# Fitting a minibinder to a bacterial IS5 family transposase

The site on this bacterial IS5 family transposase poses a problem of mixed chemistry. Its helices present nonpolar side chains among many arginines and lysines, so a partner must cover a greasy surface without stranding the nearby charges away from water.

Target sequence: MNNNKFNTLNDREWLRLTGIKKSTFNKMLDILKVAEIEKFKKGGKTNKLSLENRLLMTLLYWREYQTYFHLGKSFDISEANCYRNIKWIEDILIKNSDFQQLAGKKALINDYFNDKTIIIDATETPIQRPKKKRQKKQSYSGKKKKHTIKTQVIIEQETKKIIATSFSLGKKHDYALFKESKIPILKNTKLIVDSGYQGIQKNHNNVLIPTKKTKKNPLNKEQKKYNRLVSKMRIIIENIFAILKKFKIITEKYRNRRKRFGLRFNLIASIYNLQLLYLT

Starting minibinder, 91 residues: DDDEEFQEIADDFQENFLKAYEKFDDLDDKDIDKFFEKLVKNFKEFLEKVKKYIDEFKEELRQIYKFFVIFFGPEGDEDFKELRKLFKKIL

Backbone model:
Amino acid sequence: MNNNKFNTLNDREWLRLTGIKKSTFNKMLDILKVAEIEKFKKGGKTNKLSLENRLLMTLLYWREYQTYFHLGKSFDISEANCYRNIKWIEDILIKNSDFQQLAGKKALINDYFNDKTIIIDATETPIQRPKKKRQKKQSYSGKKKKHTIKTQVIIEQETKKIIATSFSLGKKHDYALFKESKIPILKNTKLIVDSGYQGIQKNHNNVLIPTKKTKKNPLNKEQKKYNRLVSKMRIIIENIFAILKKFKIITEKYRNRRKRFGLRFNLIASIYNLQLLYLT
Amino acid sequence: DDDEEFQEIADDFQENFLKAYEKFDDLDDKDIDKFFEKLVKNFKEFLEKVKKYIDEFKEELRQIYKFFVIFFGPEGDEDFKELRKLFKKIL
Repeated sequence: MNNNKFNTLNDREWLRLTGIKKSTFNKMLDILKVAEIEKFKKGGKTNKLSLENRLLMTLLYWREYQTYFHLGKSFDISEANCYRNIKWIEDILIKNSDFQQLAGKKALINDYFNDKTIIIDATETPIQRPKKKRQKKQSYSGKKKKHTIKTQVIIEQETKKIIATSFSLGKKHDYALFKESKIPILKNTKLIVDSGYQGIQKNHNNVLIPTKKTKKNPLNKEQKKYNRLVSKMRIIIENIFAILKKFKIITEKYRNRRKRFGLRFNLIASIYNLQLLYLT
Repeated sequence: DDDEEFQEIADDFQENFLKAYEKFDDLDDKDIDKFFEKLVKNFKEFLEKVKKYIDEFKEELRQIYKFFVIFFGPEGDEDFKELRKLFKKIL
């Protein structure tokens, strides 16, 4: 087994292959080294693959979403070993406070957010068509014309950090998911949303949502400036969604219905936030 | 006015970036270096176009820098190191 299979990659090739920066990979590896020492103290067996190669395999799984069979052949291990190693890495990282960079919805009540702007929007990932009639009906997105998981994402506008995520099946409208997620928001915190969140003004007064011109009421200069601001903020979250969706596991048809989807989305969102921390 | 002109330049830049980024996963191995060279060129052209607006829109330029350079800047890449230096000089 060659632990240095990818050492010859330049920085551009590394980013293309893994979807993350080398510094982020090394941070994740350091976290896993500590966890492996603790596993070994409890009588765990040595692994055929080095920890570095197990992390690379996990990143390739998220990035390219290949089957465990394909990964097993690529890394010269069984499908079962692929599954166990990936699951172990996922479970360690999602629970680690240095890696898990999602503050969660309750963080929004902190006074820090009193004068901040947050952007709320949703994205959808296709899923395998459910066999059960009730789940089939609830997962169908009329908007996307296929079965999906809908993910609501909250970001802080200034830092572009992802604060929290919420999940539903694809039939649920954006505003309905917002209400169900019960996001606690300070009175003065500014919200920026798209038209899918119409009605949110009943929940929060400080909201920016695009103003539509009509034949009777063309947009004035202030409304045009306002709409440009809202449009700019929508571009930011669309770019963030595009960044996250370079990981095919949350972009292509998800093969396990909903199983571990939220965990995997949050792992990818944590990678995104972690990279924001290291690139100043 | 200046706000409308800056915003048109910034929107055009971000739209072109999104189009390029969508193609990233489909690139032939031969075209990877050309892709990154084009990204750097587009950033430099953007900075030139907004040169007279830098002081007025410094915070928006800072956010463009953080978002696009942070994600799409390969670590250790000489062209992106140069780009980061240009942004630090301006901001």

All structures and outcomes here are computed rather than measured, with effects on binding inferred from modelled complexes. Each mutant is made from the best design so far, called the template, and compared with it.

## Q14E+D29E+F67Y

Binder Gln14 grazes target Ile235 and Asn239, Asp29 pairs with target Arg16, and Phe67 rests against target Lys160, Asn239, Ile240 and Ile243. The mutant underperforms in silico, and no reliable pose emerges. Burying a tyrosine hydroxyl among isoleucines may be costly, but the three swaps cannot be separated.

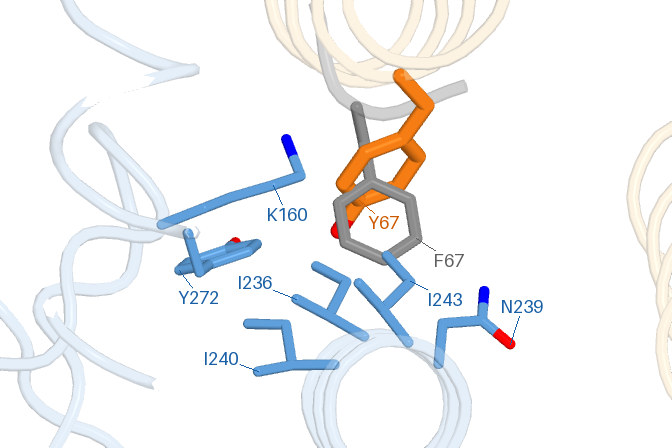
F67Y on the template's pose near target Asn239, Ile240 and Ile243, with the old side chain gray, the new one orange and target residues blue. Only one of the repeated predictions is pictured each time, with dashes for its possible hydrogen bonds; the text goes by what most predictions agree on, which may be fewer bonds.

## Y21H+D29E+F36L

Binder Tyr21 lies against target Lys246 and makes a backbone hydrogen bond with it, while Asp29 and Phe36 meet target Arg16 and Arg12, respectively. This combination underperforms in silico. Its placement is uncertain, perhaps because smaller side chains cover the long basic residues less well.

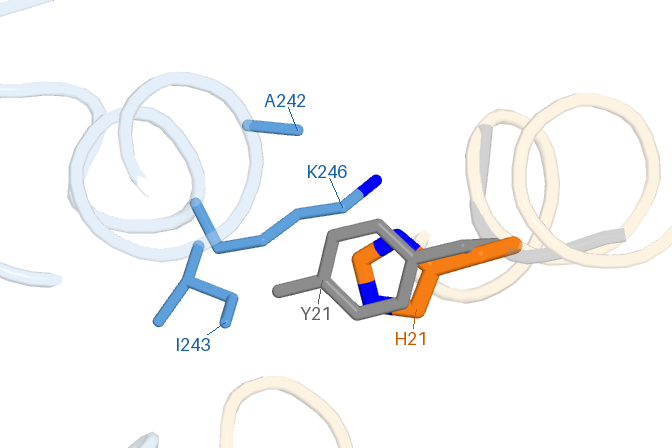
Y21H on the template's pose, beside target Ala242, Ile243 and Lys246.

## F24I+Q63N+D79P

Binder Phe24 leans on target Arg16, Gln63 brushes target Glu158 and Lys160, and Asp79 forms a salt bridge with target Arg12. In silico, the mutant roughly matches the template, which is kept. All three new residues make only glancing contact, suggesting that the old interactions are dispensable in this setting.

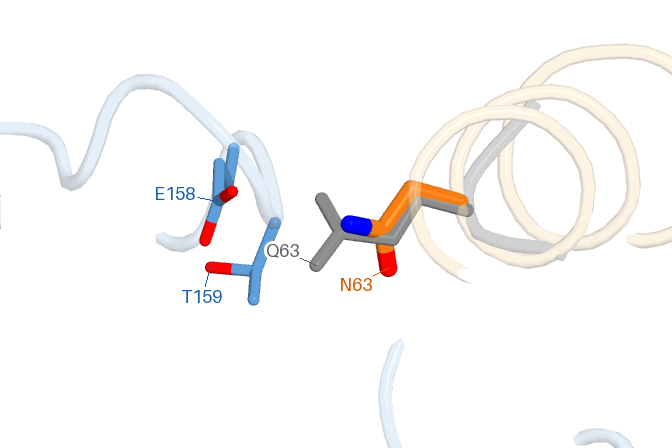
Q63N near target Glu158 and Thr159, with the template laid onto the new pose.

## E60Y

Glu60, in the binder's second helix, forms a salt bridge with target Lys232. With tyrosine there, the design underperforms in silico and has no dependable pose. The likely cause is the lost charge pairing, which a neutral ring cannot supply.

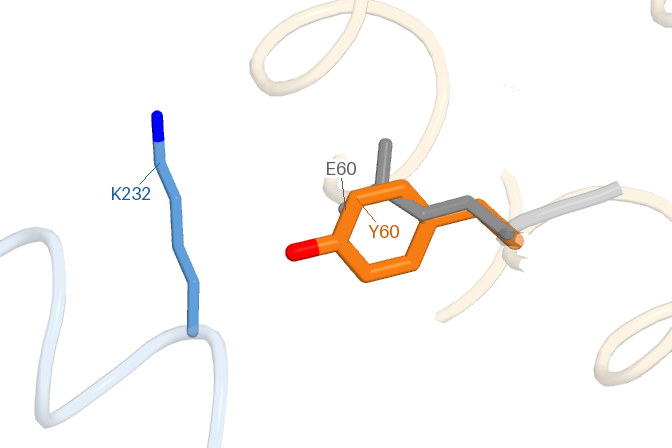
E60Y beside target Lys232.

## L27V+D29L+Q63N

Binder Leu27 and Asp29 hold target Arg16 through a backbone hydrogen bond and a salt bridge, while Gln63 skims target Glu158 and Lys160. The result underperforms in silico, with no trustworthy pose. Leucine cannot balance the arginine's charge, which may contribute.

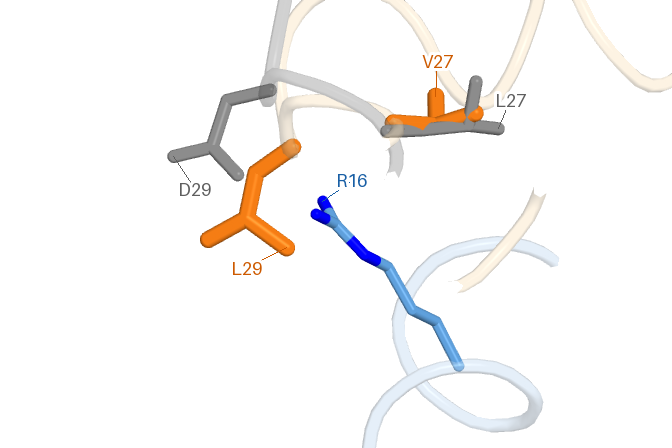
D29L and L27V on the template's pose, near target Arg16.

## L18Y+D25S+F68N

Binder Leu18 touches target Asn239, Asp25 bridges target Arg63 and Lys246, and Phe68 has no steady target partner. Together the swaps underperform in silico and leave the complex poorly defined. Crowding at position 18, lost charge at 25 and weaker internal packing at 68 are all plausible causes.

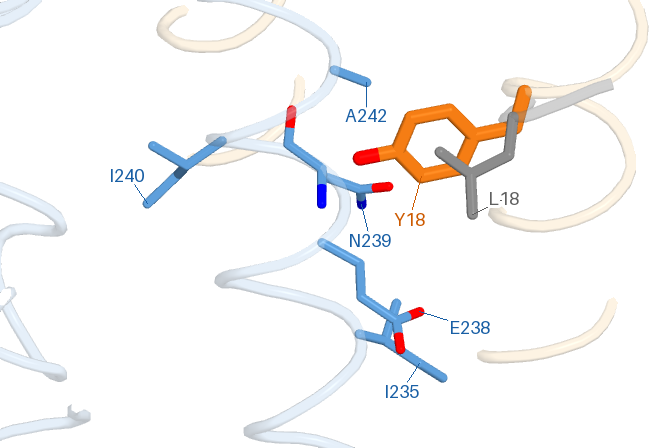
L18Y on the template's pose, near target Ile235, Glu238 and Asn239.

## D25Q+E60R+F67I

Binder Asp25 pairs with target Arg63 and Lys246, Glu60 pairs with target Lys232, and Phe67 covers target Ile240 and Ile243. The mutant underperforms in silico and cannot be placed reliably. Removing two acids and adding an arginine probably suits this basic surface poorly, though losing the ring may also matter.

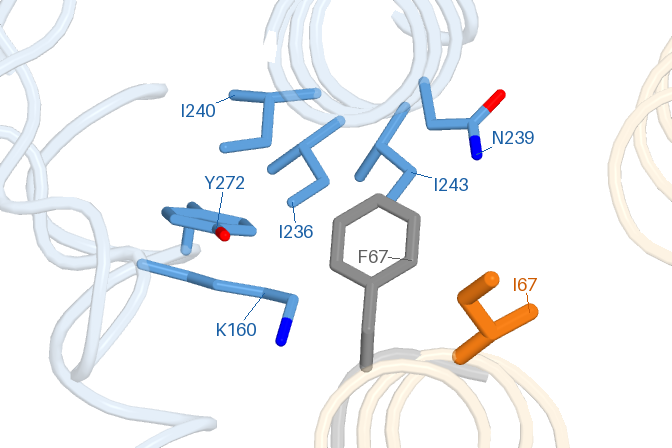
F67I on the template's pose, among target Ile236, Ile240 and Ile243.

## Y21R+D29S+P74G

Binder Tyr21 contacts target Lys246, Asp29 pairs with target Arg16, and the loop residue Pro74 sits against target Asp11 and Arg12. In silico this set underperforms, yielding no convincing pose. Repulsion between the new arginine and target Lys246 is one possible reason.

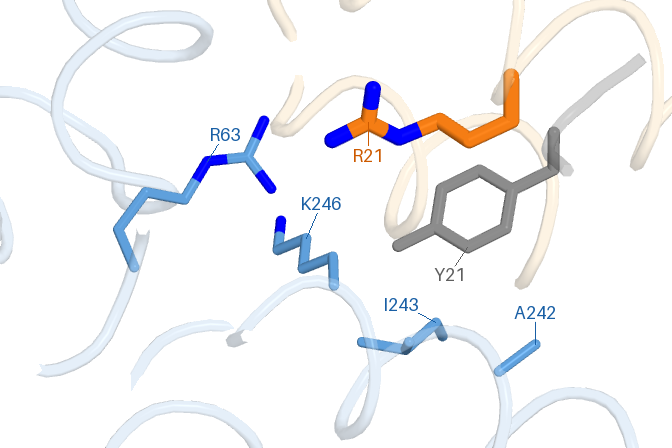
Y21R near target Arg63 and Lys246.

## D79W

Asp79, in the binder's third helix, pairs with target Arg12. The tryptophan mutant underperforms in silico, and its pose is unresolved. Since the mutant containing D79P gives up the same bridge without evident cost, the bulky indole is a likelier cause than the missing charge.

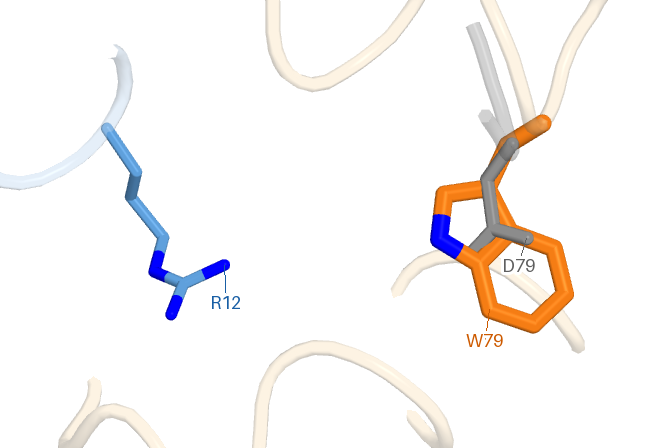
D79W beside target Arg12.

## F71M

Phe71, near the end of the binder's second helix, rests on target Ile243. Methionine outperforms it in silico by a wide margin, and this mutant becomes the template.

Met71 reaches both Ile243 and Asn239 of the target, probably because a flexible, unbranched chain follows the surface better than a rigid ring. Elsewhere, binder Asp25 and Gln63 settle against target Lys246 and Lys160, respectively, and binder Glu59 no longer lies close to the like charge of target Glu158.

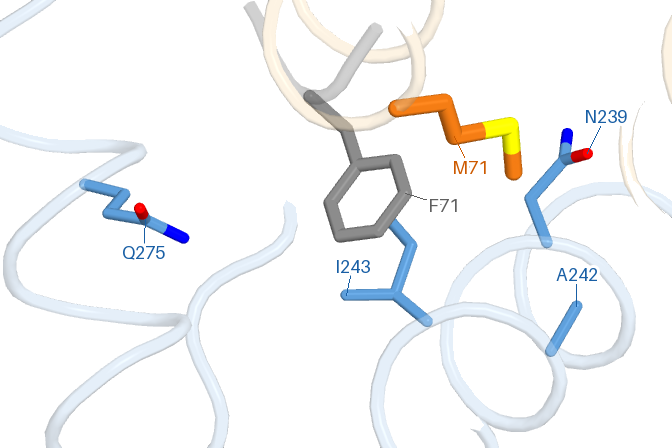
F71M with target Asn239, Ala242, Ile243 and Gln275.

## I70L+P74G+G76N

Binder Ile70 contacts target Ile243, Leu276 and Leu279. In the following loop, Pro74 meets target Asp11 and Arg12, and Gly76 makes a backbone hydrogen bond to target Asp11. The mutant outperforms the template in silico, so all three swaps carry forward.

Leu70 lies against target Ile243, Tyr272, Gln275 and Leu279, while the new loop residues only graze target Asp11. Binder Gln14 gains hydrogen bonds to target Glu238 and Asn239, and Leu18 gains contact with that glutamate. Leucine's different branching may seat the helices better, but the loop changes could share the credit.

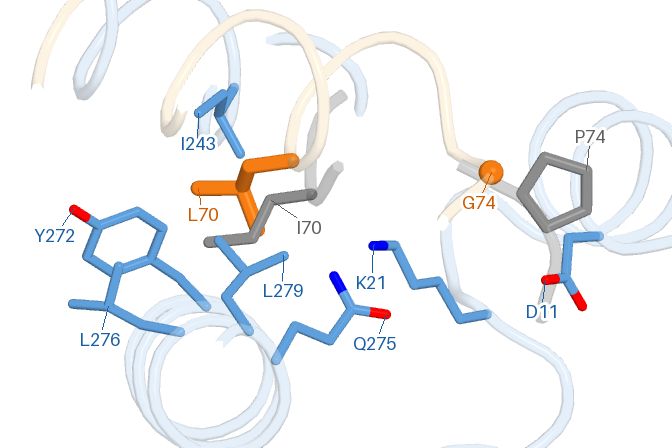
I70L and P74G with target Asp11, Ile243, Tyr272, Gln275 and Leu279.

## I32Y+E56A+L70T

Binder Ile32 leans on target Arg16, Glu56 makes a backbone hydrogen bond to target Arg228, and Leu70 covers the patch around target Ile243 and Tyr272. This mutant underperforms badly in silico, with no credible pose. Threonine may be too short and polar for that patch, although its effect is not isolated.

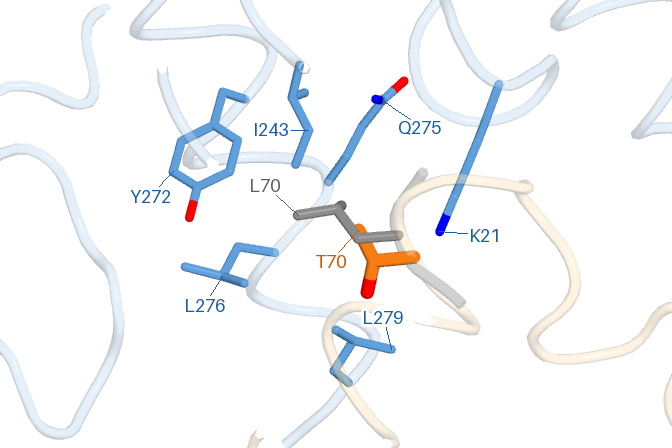
L70T near target Ile243, Tyr272, Gln275 and Leu279.

## D11A

The binder's own Asp11, in its first helix, forms a salt bridge with target Lys213. Alanine underperforms it greatly in silico. Ala11 touches target Lys232, but binder Gln14 loses both hydrogen bonds and Glu60 loses its packing against that lysine. The carboxylate appears to help position the whole helix.

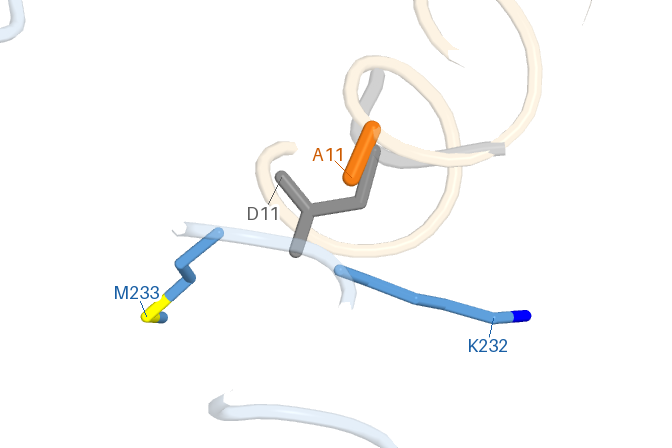
D11A near target Lys232 and Met233, with the template laid onto the new pose.

## F17Q

Binder Phe17 makes only marginal contact with target Asn239. In silico, the glutamine mutant underperforms. Gln17 finds no steady partner, binder Gln14 loses its hydrogen bonds, and Leu18 leaves target Glu238. The ring may therefore act indirectly, by supporting its neighbours.

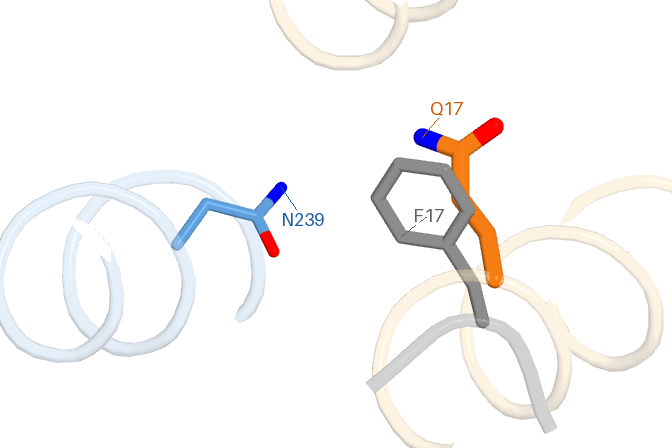
F17Q near target Asn239.

## Q7L+D28S+E75Y

Binder Gln7 rests on target Arg228, Asp28 brushes target Arg16, and Glu75 skims target Asp11 and Tyr278. The combination outperforms the template in silico and replaces it.

Leu7 spans target Asn227 and Arg228, Tyr75 lies against target Arg12, and Ser28 stays peripheral. Binder Glu4 gains contact with target Leu219 and a hydrogen bond to Asn227, and binder Asp11 gains one to target Ser231. Contacts with target Leu15 and Lys21 are lost. Arginine offers a nonpolar stem and a flat cationic head, which may suit leucine and tyrosine, though no single swap can be credited.

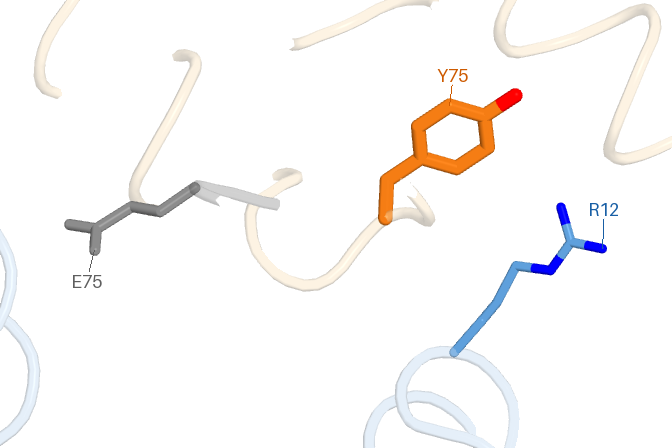
E75Y beside target Arg12, with the earlier binder laid onto the new pose.

## L27V+E60D+Q63N

Binder Leu27 makes a backbone hydrogen bond to target Arg16. Glu60 now pairs with target Arg228 and lies along Lys232, while binder Gln63 touches target Lys160 and Ile236 and bonds to the Lys232 backbone. The mutant underperforms in silico.

Val27 keeps its bond, Asp60 pairs with target Lys232, and Asn63 bonds to target Lys160, but binder Glu4, Ile32 and Glu56 each lose an interaction. The shorter side chains at 60 and 63 may preserve the chemistry without the reach that this template needs.

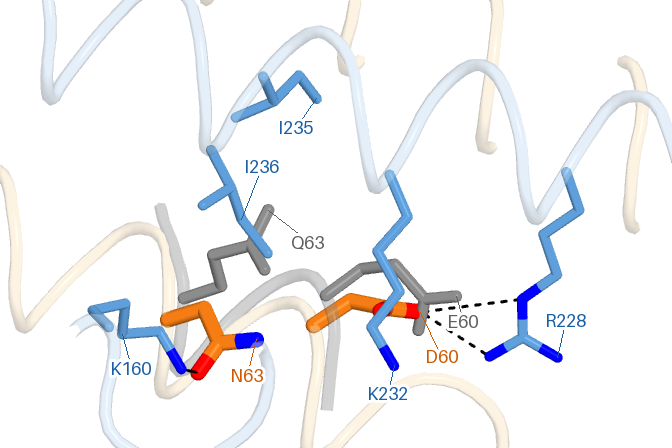
Q63N and E60D with target Lys160, Arg228, Lys232 and Ile236.

## D11G

Binder Asp11 now hydrogen-bonds to target Ser231 and pairs with target Arg234. With glycine, the design underperforms severely in silico. Gly11 hardly reaches target Lys232 and Ile235, and the pose shifts: binder Asp1 leaves target Lys224, and Glu4 moves to target Lys225 and Leu229. As with alanine, removing the carboxylate seems to unseat the first helix.

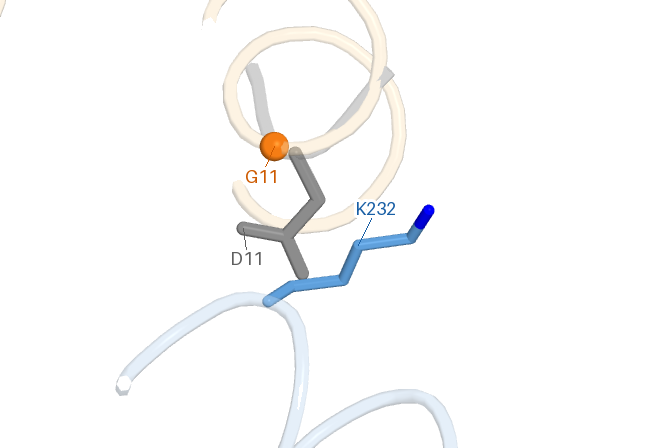
D11G near target Lys232, with the template laid onto the new pose.

## What this target wants from a binder

The best design carries Q7L+D28S+I70L+F71M+P74G+E75Y+G76N. It far outperforms the starting design in silico, and its interface is predicted with confidence.

Final sequence: DDDEEFLEIADDFQENFLKAYEKFDDLSDKDIDKFFEKLVKNFKEFLEKVKKYIDEFKEELRQIYKFFVLMFGGYNDEDFKELRKLFKKIL

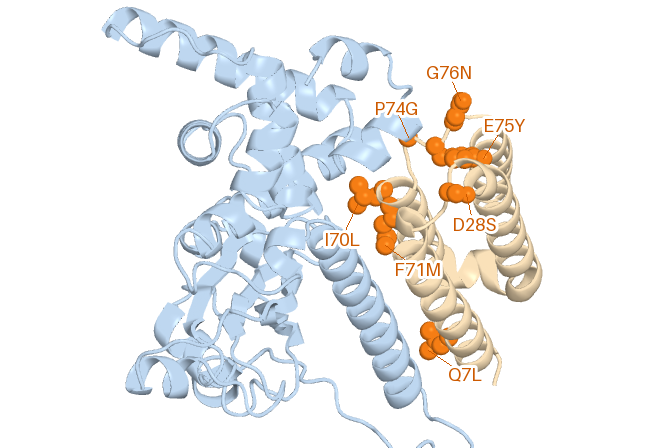
The final complex, with the target pale blue, the binder pale orange and the changed side chains as orange spheres.

The predictions favor a nonpolar centre, with binder Phe67, Leu70 and Met71 gathered around target Ile243. Flexible methionine at 71 is the only gain traced to a single swap. Leu70 arrives with other changes, as do Leu7 and Tyr75, which cover target arginines.

Around that centre, the models favor acids facing the target's basic residues. The evidence is most direct for binder Asp11 and Glu60, while Asp25, Asp29 and Asp33 pair with target Lys246, Arg16 and Arg12, respectively. Along the binder's first helix, Gln14 supplies hydrogen bonds, apparently supported by Phe17, and Tyr21 covers target Lys246.

The predictions argue against removing the acid at binder position 11 or 60, replacing the ring at 17 with glutamine, or placing tryptophan at 79. Less certainly, because the swaps come in groups, they also disfavor a small polar residue at 70, substitutes for Tyr21, Asp25, Asp29 or Phe67, and shortening Glu60 and Gln63 together.